Substitutions in a minibinder directed at a family 2 glycosyltransferase

The starting design is an 88-residue helical minibinder that lays its first and third helices against a glycosyltransferase family 2 protein from Erysipelotrichaceae. None of the binders described has been made or assayed, and all structures and binding effects are predictions.

Target: MEKISIIIPAYNTEKFISRCVNCFIEQTYSNIEIILVDDGSTDETAKLCDQFQNKDSRIVVIHKENGGPSDARNVGIDNASGDLITFFDSDDYVEKNYIEYLYNILIKYNTQISACAYNISDENNSILFKIQGKKSEECISKTEFIRRMLVEDGITVSPCFKLFRSGLLKNVRFPKGKLFEDNGTTYKMIDNCKTDIAYGNGAYCYYVMRSNSQMRSDFNIKKNGHD

Starting design: MKDTYEEIIEFFMKRVEHLRRYIAGGATEEIEEMMEEMMETLEELFKSIKNSDDKSSDKKIRRELQKAFEDFRRKLERVYNLYERDQK

The predicted pose of the binder on its target:
């Protein structure tokens, strides 16, 4: 059973991080490592991360000075030991079969990347949009995958909601402190891919739209972490 | 609740900007005009939601956002198809 590294940058998400981490502790796919990268949080996030590390031996916590979500993701990559890597944001959540679903379609189609549909929800867990393709499962070319990312046809533009063979990230890092630049890094991972890409219409993950005037006026923290 | 809807509009705006960055250097004047029209439409929707009465219209705003998302996706596809055609 291959090991999957789940990289979760966290910055001032005390309200949401426990739900996020518990979702991954409860995954049906058991051979995981959960890498929590605390990006210099000033609320209870750091303490909550440490508490989770004491509860589950699959959790690795790294505390660093604030450097933004791209920097935190890079620290996660540098510390990942899995055969596969996935990125996730600390304010989002998933269903228990999320990792297994992505792994199963990756194996079924013998690909280096798998991706799935997703939901956009509010903070009260009401689904606002379900972002899906037309077929339940498919194996598509890199060109078609990129097209669907660009036009929101079932595939998010961010690095999240995707499972990557770790070799694709060997020479790939997210640019520090630049808005919108982390999405360009996703394209580099896709360019490194030597197979078609598996896609499943199972929307087992939830992009949470947060109401926060500071985040909206700055539009950096959550949006950079997702996109 | 209005803050959440405003965040959704900003989500759409980021997608237009992302597409603009992806095709930079390959965009014709027609493509640039289409993307600018998309941004103007989103800005008008943002103002409409910001000025709306919260108590009287939440369900209506959700419906308008769902329609706007469908229209938005079609416009993104149209822009991308024109870009692809222009690349040969």
């Amino acid at each position: 059973m291959e090991k999957i590294s789940i990289i979760i940058p966290a910055y001032n998400t005390e309200k949401f991080i426990s739900r996020c981490v518990n979702c991954f502790i409860e995954q049906t796919y058991s051979n995981i490592e959960i890498i929590l990268v605390d990006d210099g949080s000033t609320d209870e996030t750091a303490k909550l991360c440490d508490q989770f590390q004491n509860k589950d031996s699959r959790i690795v916590v790294i505390h660093k000075e604030n450097g933004g979500p791209s920097d935190a993701r890079n620290v996660g990559i540098d510390n990942a030991s899995g055969d596969l890597i996935t990125f996730f944001d600390s304010d989002d959540y998933v269903e228990k079969n999320y990792i297994e679903y992505l792994y199963n379609i990756l194996i079924k189609y013998n690909t280096q990347i798998s991706a799935c549909a997703y939901n956009i929800s509010d903070e009260n867990n009401s689904i606002l949009f379900k972002i899906q393709g037309k077929k339940s499962e498919e194996c598509i070319s890199k060109t078609e995958f990129i097209r669907r990312m660009l036009v929101e046809d079932g595939i998010t533009v961010s690095p999240c909601f995707k499972l990557f063979r770790s070799g694709l990230l060997k020479n790939v890092r997210f640019p520090k402190g630049k808005l919108f630049e982390d999405n360009g890094t996703t394209y580099k991972m896709i360019d490194n891919c030597k197979t078609d890409i598996a896609y499943g219409n199972g929307a087992y993950c939830y992009y949470v739209m947060r109401s926060n005037s500071q985040m909206r006026s700055d539009f950096n923290i959550k949006k950079n972490g997702h996109d | 609740m209005k803050d959440t809807y405003e965040e959704i509009i900003e989500f759409f705006m980021k997608r237009v900007e992302h597409l603009r960055r992806y095709i930079a250097g390959g965009a014709t004047e027609e493509i640039e005009e289409m993307m600018e029209e998309m941004m103007e439409t989103l800005e008008e929707l943002f103002k409409s939601i910001k000025n709306s009465d919260d108590k009287s219209s939440d369900k209506k705003i959700r419906r308008e956002l769902q329609k706007a998302f469908e229209d938005f996706r079609r416009k993104l596809e149209r822009v991308y198809n024109l870009y692809e055609r222009d690349q040969k």

Residues numbered up to 88 below are the binder's, and those above 100 are the target's. In helix 1, Ile8 and Phe11 cover a hydrophobic surface that includes Ile120, Leu128, Phe129 and Met209, while His18 and Tyr22 reach Tyr187. Helix 3 runs from Phe129 to Val151 and Arg147. Each variant is built on the best design so far, called the baseline.

The first variant combines Glu6→Thr, Leu19→Tyr, Phe69→Tyr and Arg73→Gln. Originally, Glu6 pairs with Arg216, Leu19 contacts Leu150, Phe69 contacts Phe129 and Ile131, and Arg73 binds the Glu152 backbone and pairs with Asp153. In predicted binding, the variant is far inferior to the baseline. The tyrosines keep the old packing and Gln73 bonds to the Val151 backbone, but both salt bridges disappear. Lost charge pairing may contribute, although no substitution is isolated.

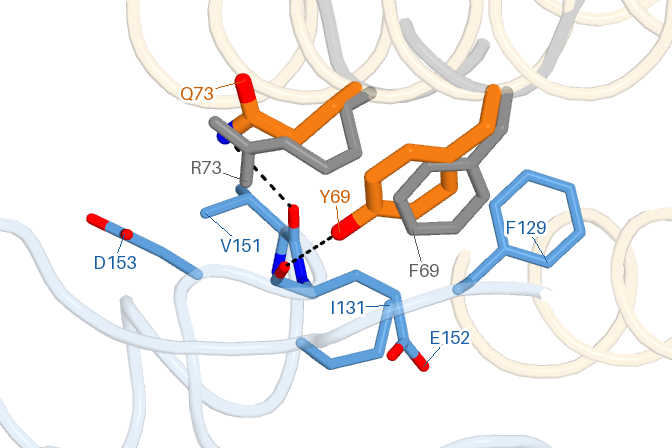
Arg73→Gln and Phe69→Tyr near Phe129, Ile131, Glu152 and Asp153, with old side chains gray, new ones orange and target residues blue. Dashes in these pictures mark polar contacts in a single prediction; the description keeps to bonds found in a majority of the models.

Glu77→Asp shortens a side chain that rests on Val151, close to the like-charged Asp153. Versus the baseline, this variant is predicted to be the weaker binder. Asp77 retains Val151 and gains a salt bridge to Arg147, so the contacts do not explain the decline.

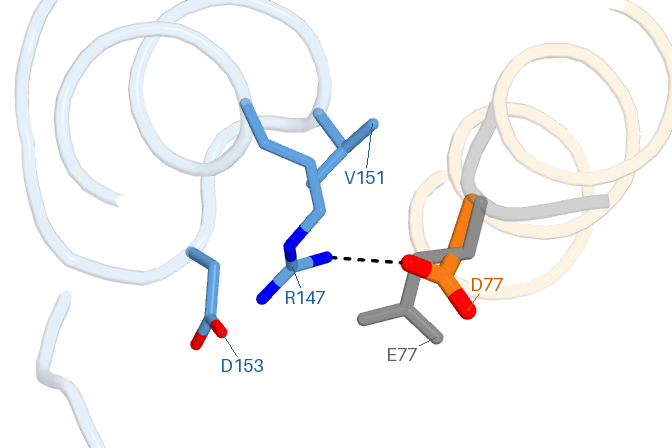
Glu77→Asp with Arg147, Val151 and Asp153.

Arg73→Tyr replaces the arginine that engages Glu152 and Asp153. Modelled binding moves sharply downward from the baseline. Tyr73 lies against Val151 and Glu152 without the salt bridge or backbone hydrogen bond, and Gln66 loses its bond to the Leu128 backbone. As with glutamine, a neutral residue seems a poor partner for this acidic loop.

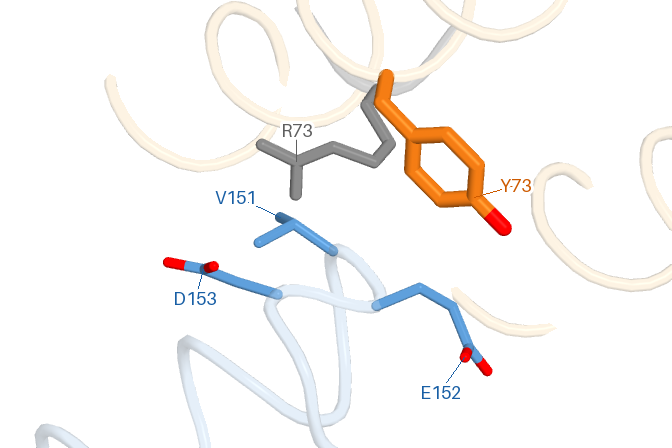
Arg73→Tyr with Val151, Glu152 and Asp153.

Thr4→Asp alters a residue that only grazes Asp122, Leu128, Met209 and Ser211. With it introduced, computed affinity falls. Asp4 sits near Asp122, and their repulsion probably outweighs the polar contacts gained by Glu7 and Glu10.

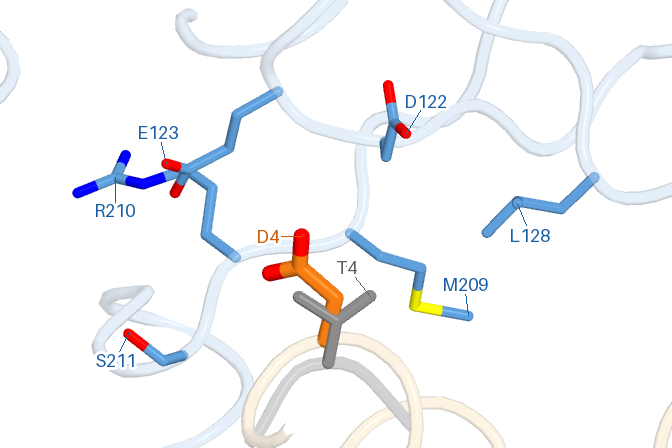
Thr4→Asp with Asp122, Leu128, Met209 and Ser211.

Glu6→Val removes the carboxylate that pairs with Arg216. The resulting binder matches the baseline in predicted binding. Val6 contacts Met215 instead, suggesting that the salt bridge is dispensable or that the new packing compensates.

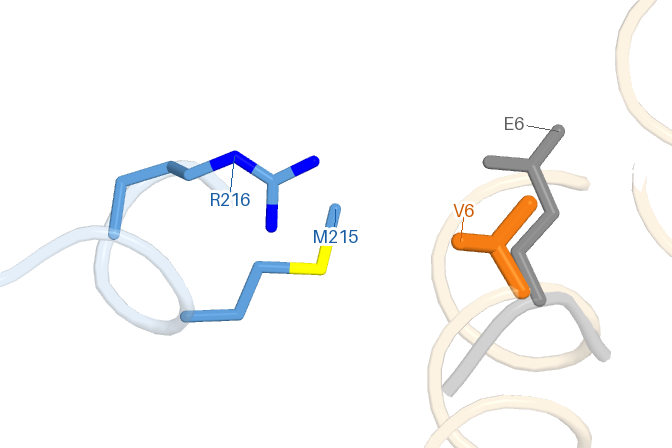
Glu6→Val with Met215 and Arg216.

Glu7→Asn changes a residue lying against Met209 and Arg216. The substitution is predicted to make the binder superior to the baseline. Asn7 keeps Met209 and hydrogen-bonds to Asn212 and the Arg210 backbone. The shorter amide, which can donate as well as accept hydrogen bonds, appears to suit this loop. This variant becomes the baseline.

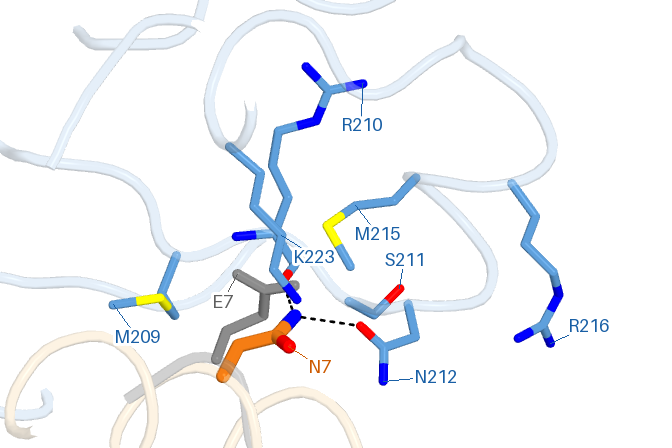
Glu7→Asn with Met209, Arg210, Asn212 and Arg216.

Glu6→Met, Phe11→Trp, Lys14→Gly and Leu65→Ala come together. Phe11 contacts Ile120, Tyr207 and Met209, whereas Glu6, Lys14 and Leu65 now just brush Asn212, Lys223 and Phe129, respectively. The variant is expected to bind about as well as the baseline. Trp11 extends to Phe129, Ile131 and Glu152, and Met6 meets Arg216, but the Asn7–Asn212 bond and an Arg62–Asp122 salt bridge are lost. Gains and losses may cancel.

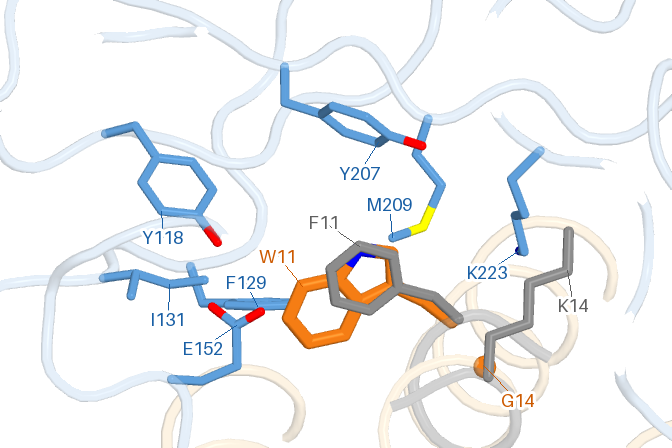
Phe11→Trp and Lys14→Gly with Phe129, Ile131, Tyr207, Met209 and Lys223.

Another variant carries Ile8→Phe, Arg21→Tyr, Leu65→Asn and Gln66→Arg. Ile8 nestles among Leu128, Phe129 and Met209, Arg21 lies on Phe180, Leu65 skims Phe129, and Gln66 contacts Phe129 and bonds to the Leu128 backbone. Per the model, binding drops steeply. Tyr21 keeps Phe180 and Asn65 meets Phe129, but Phe8 retains only Phe129 and Arg66 has no lasting partner. A disturbed fit around Leu128 is plausible, though the cause cannot be assigned to one substitution.

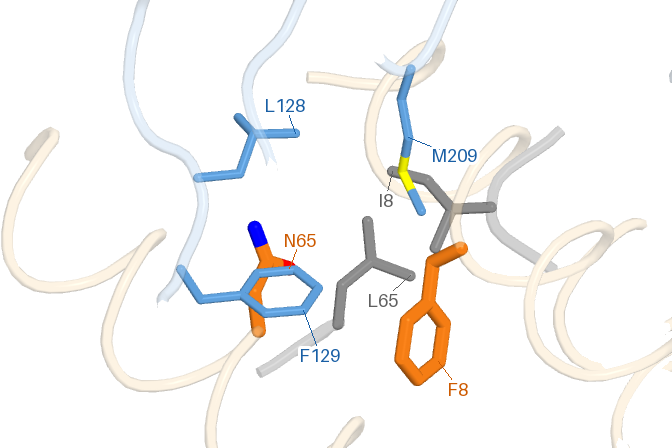
Ile8→Phe and Leu65→Asn with Leu128, Phe129 and Met209.

Arg15→Ser, Leu19→Met, Arg62→Asn and Leu76→Trp replace salt bridges to Glu152 and Asp122, from the arginines, and packing on Leu150 and Val151, from the leucines. Computed affinity falls far below the baseline. The binder cannot be placed reliably, so its new contacts are unknown. Lost charge pairs or the bulk of tryptophan could be responsible.

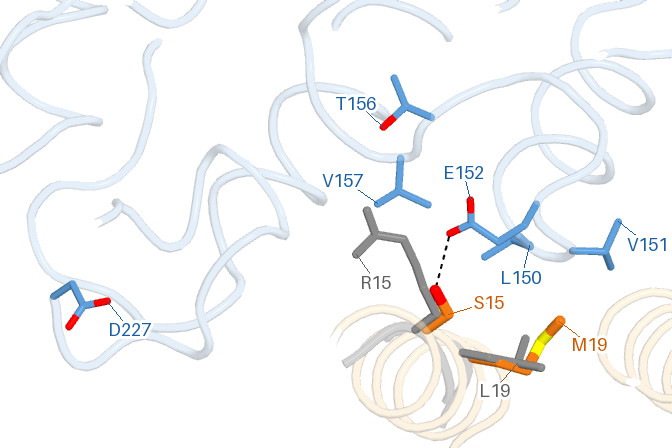
Arg15→Ser and Leu19→Met with Leu150, Glu152 and Val157.

Asp3→Gly, Phe11→Trp, Arg15→Lys and His18→Asp are applied jointly. Asp3 contacts Ser211 and Asn212, Phe11 covers Ile120, Tyr207 and Met209, Arg15 engages Glu152 and Val157, and His18 contacts Val157, Asn183 and Tyr187, hydrogen-bonding to the tyrosine. This binder underperforms the baseline in the prediction. Gly3 makes only glancing contact, Trp11 trades Tyr207 for Glu152, Lys15 keeps the salt bridge but loses Val157, and Asp18 bonds only to Asn183. Thinner packing may account for the result.

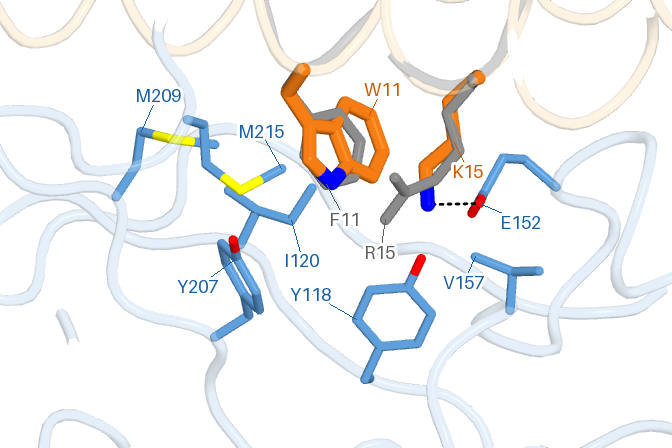
Phe11→Trp and Arg15→Lys with Ile120, Glu152, Val157 and Tyr207.

Ile8→Tyr enlarges the residue seated among Leu128, Phe129 and Met209. In modelled binding, the variant is greatly inferior to the baseline. Tyr8 reaches Ile120 but, like Phe8, gives up Leu128. The site seems shaped for a compact, branched side chain rather than a ring.

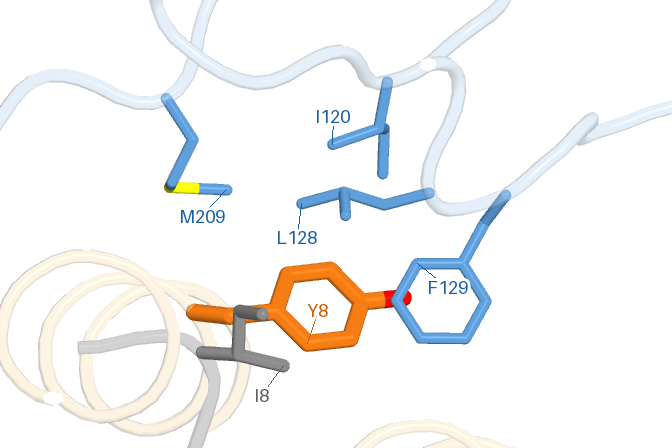
Ile8→Tyr with Ile120, Leu128, Phe129 and Met209.

Asp3→Glu, Phe11→Trp, His18→Asn and Lys47→Glu alter the contacts near Ser211, Tyr207 and Tyr187, respectively, plus a helix 2 position with no target partner. The variant is predicted to be an equally good binder. Glu3 keeps Ser211, Trp11 adds Glu152, and Glu47 remains unengaged. Asn18 hydrogen-bonds to Asn183 and Tyr187, perhaps preserving enough of the histidine's role.

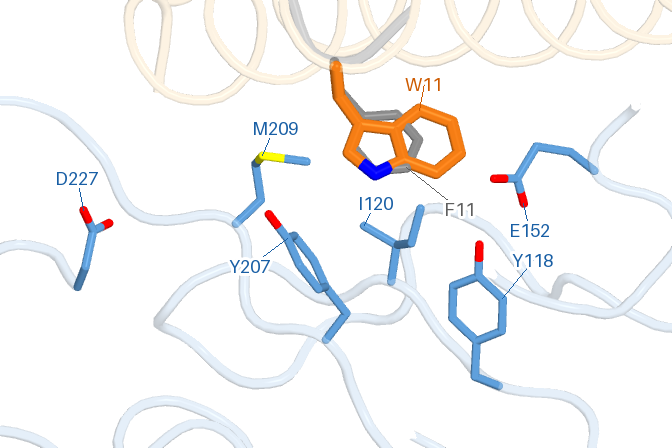
Phe11→Trp with Ile120, Glu152, Tyr207 and Met209.

Ile8→Leu, His18→Arg, Arg21→Gln and Tyr80→Gln affect residues touching, in turn, the Leu128 patch, Tyr187, Phe180, and the group of Arg147, Leu150 and Val151. Predicted binding moves far downward. No dependable binding arrangement emerges, so contacts offer no explanation, and the effect of Leu8 cannot be separated from the rest.

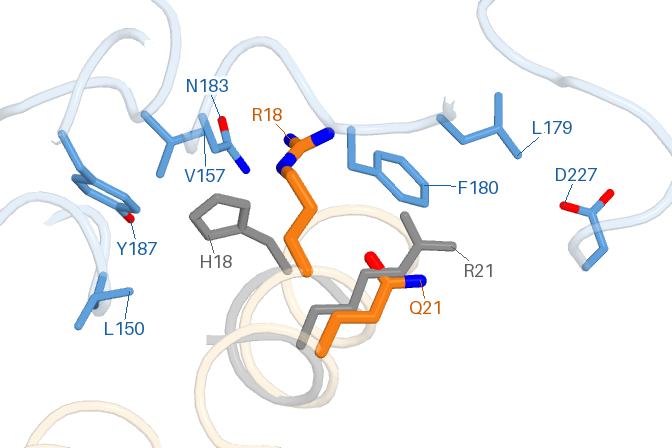
His18→Arg and Arg21→Gln with Val157, Phe180, Asn183 and Tyr187.

Glu10→Val, Phe11→Trp, Phe46→Tyr and Asn81→Gln are introduced together. Of the old residues, only Phe11 holds the target steadily in the baseline, at Ile120, Tyr207 and Met209. Computed affinity rises. Val10 packs against Met215, Arg216 and Phe219, Trp11 adds Glu152, and Tyr46 brings helix 2 onto Arg216, which Asp3 and Glu6 also engage. Gln81 makes no stable contact. Earlier Trp11 variants showed no gain, so the new packing around Arg216 is a likely contributor, though unproven. All four substitutions enter the baseline.

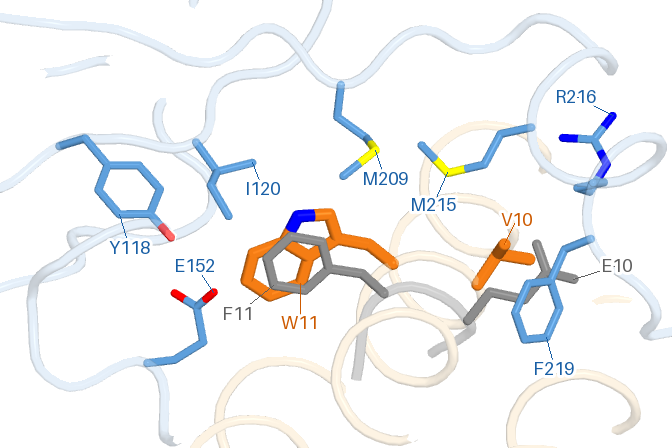
Phe11→Trp and Glu10→Val with Ile120, Glu152, Met215, Arg216 and Phe219.

Glu77→Ser removes the charge from the residue touching Val151 beside Asp153. This binder performs on par with the baseline in the model. Ser77 still contacts Val151, implying that the glutamate's charge matters little overall, and the baseline stands.

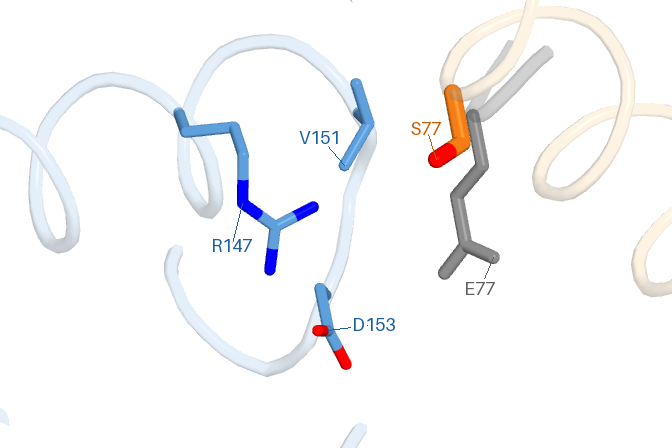
Glu77→Ser with Arg147, Val151 and Asp153.

The best design overall carries Glu7→Asn, Glu10→Val, Phe11→Trp, Phe46→Tyr and Asn81→Gln. It is predicted to bind better than the starting design, with a confidently modelled interface.

Final design: MKDTYENIIVWFMKRVEHLRRYIAGGATEEIEEMMEEMMETLEELYKSIKNSDDKSSDKKIRRELQKAFEDFRRKLERVYQLYERDQK

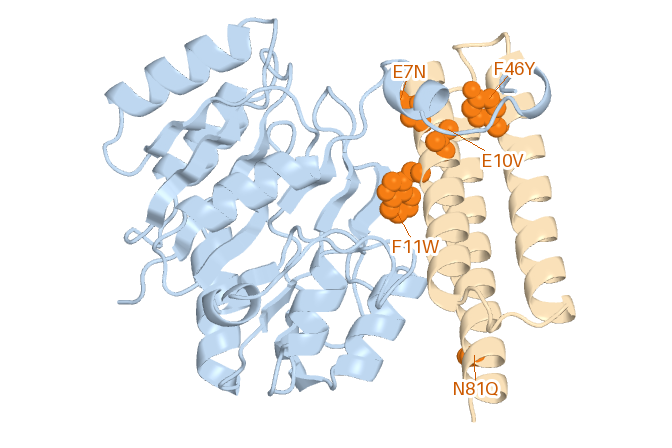
The final complex, with the target pale blue, the binder pale orange and side chains that differ from the start as orange spheres.

For this target, the predictions favor isoleucine at position 8 and an aromatic residue at 11 over the hydrophobic surface around Met209, a short amide at 7 to bond with the Arg210 loop, and arginine at 73 against Glu152 and Asp153. Val10 and Tyr46 near Arg216 are favored as part of a group. Arg15, His18, Leu19, Tyr22, Gln66, Phe69, Leu76 and Tyr80 complete the core interface, although none was varied alone. Position 6 tolerates valine, and position 77 serine. The predictions disfavor a ring at 8, a neutral residue at 73, an acid at 4 beside Asp122, and aspartate at 77 despite its added salt bridge.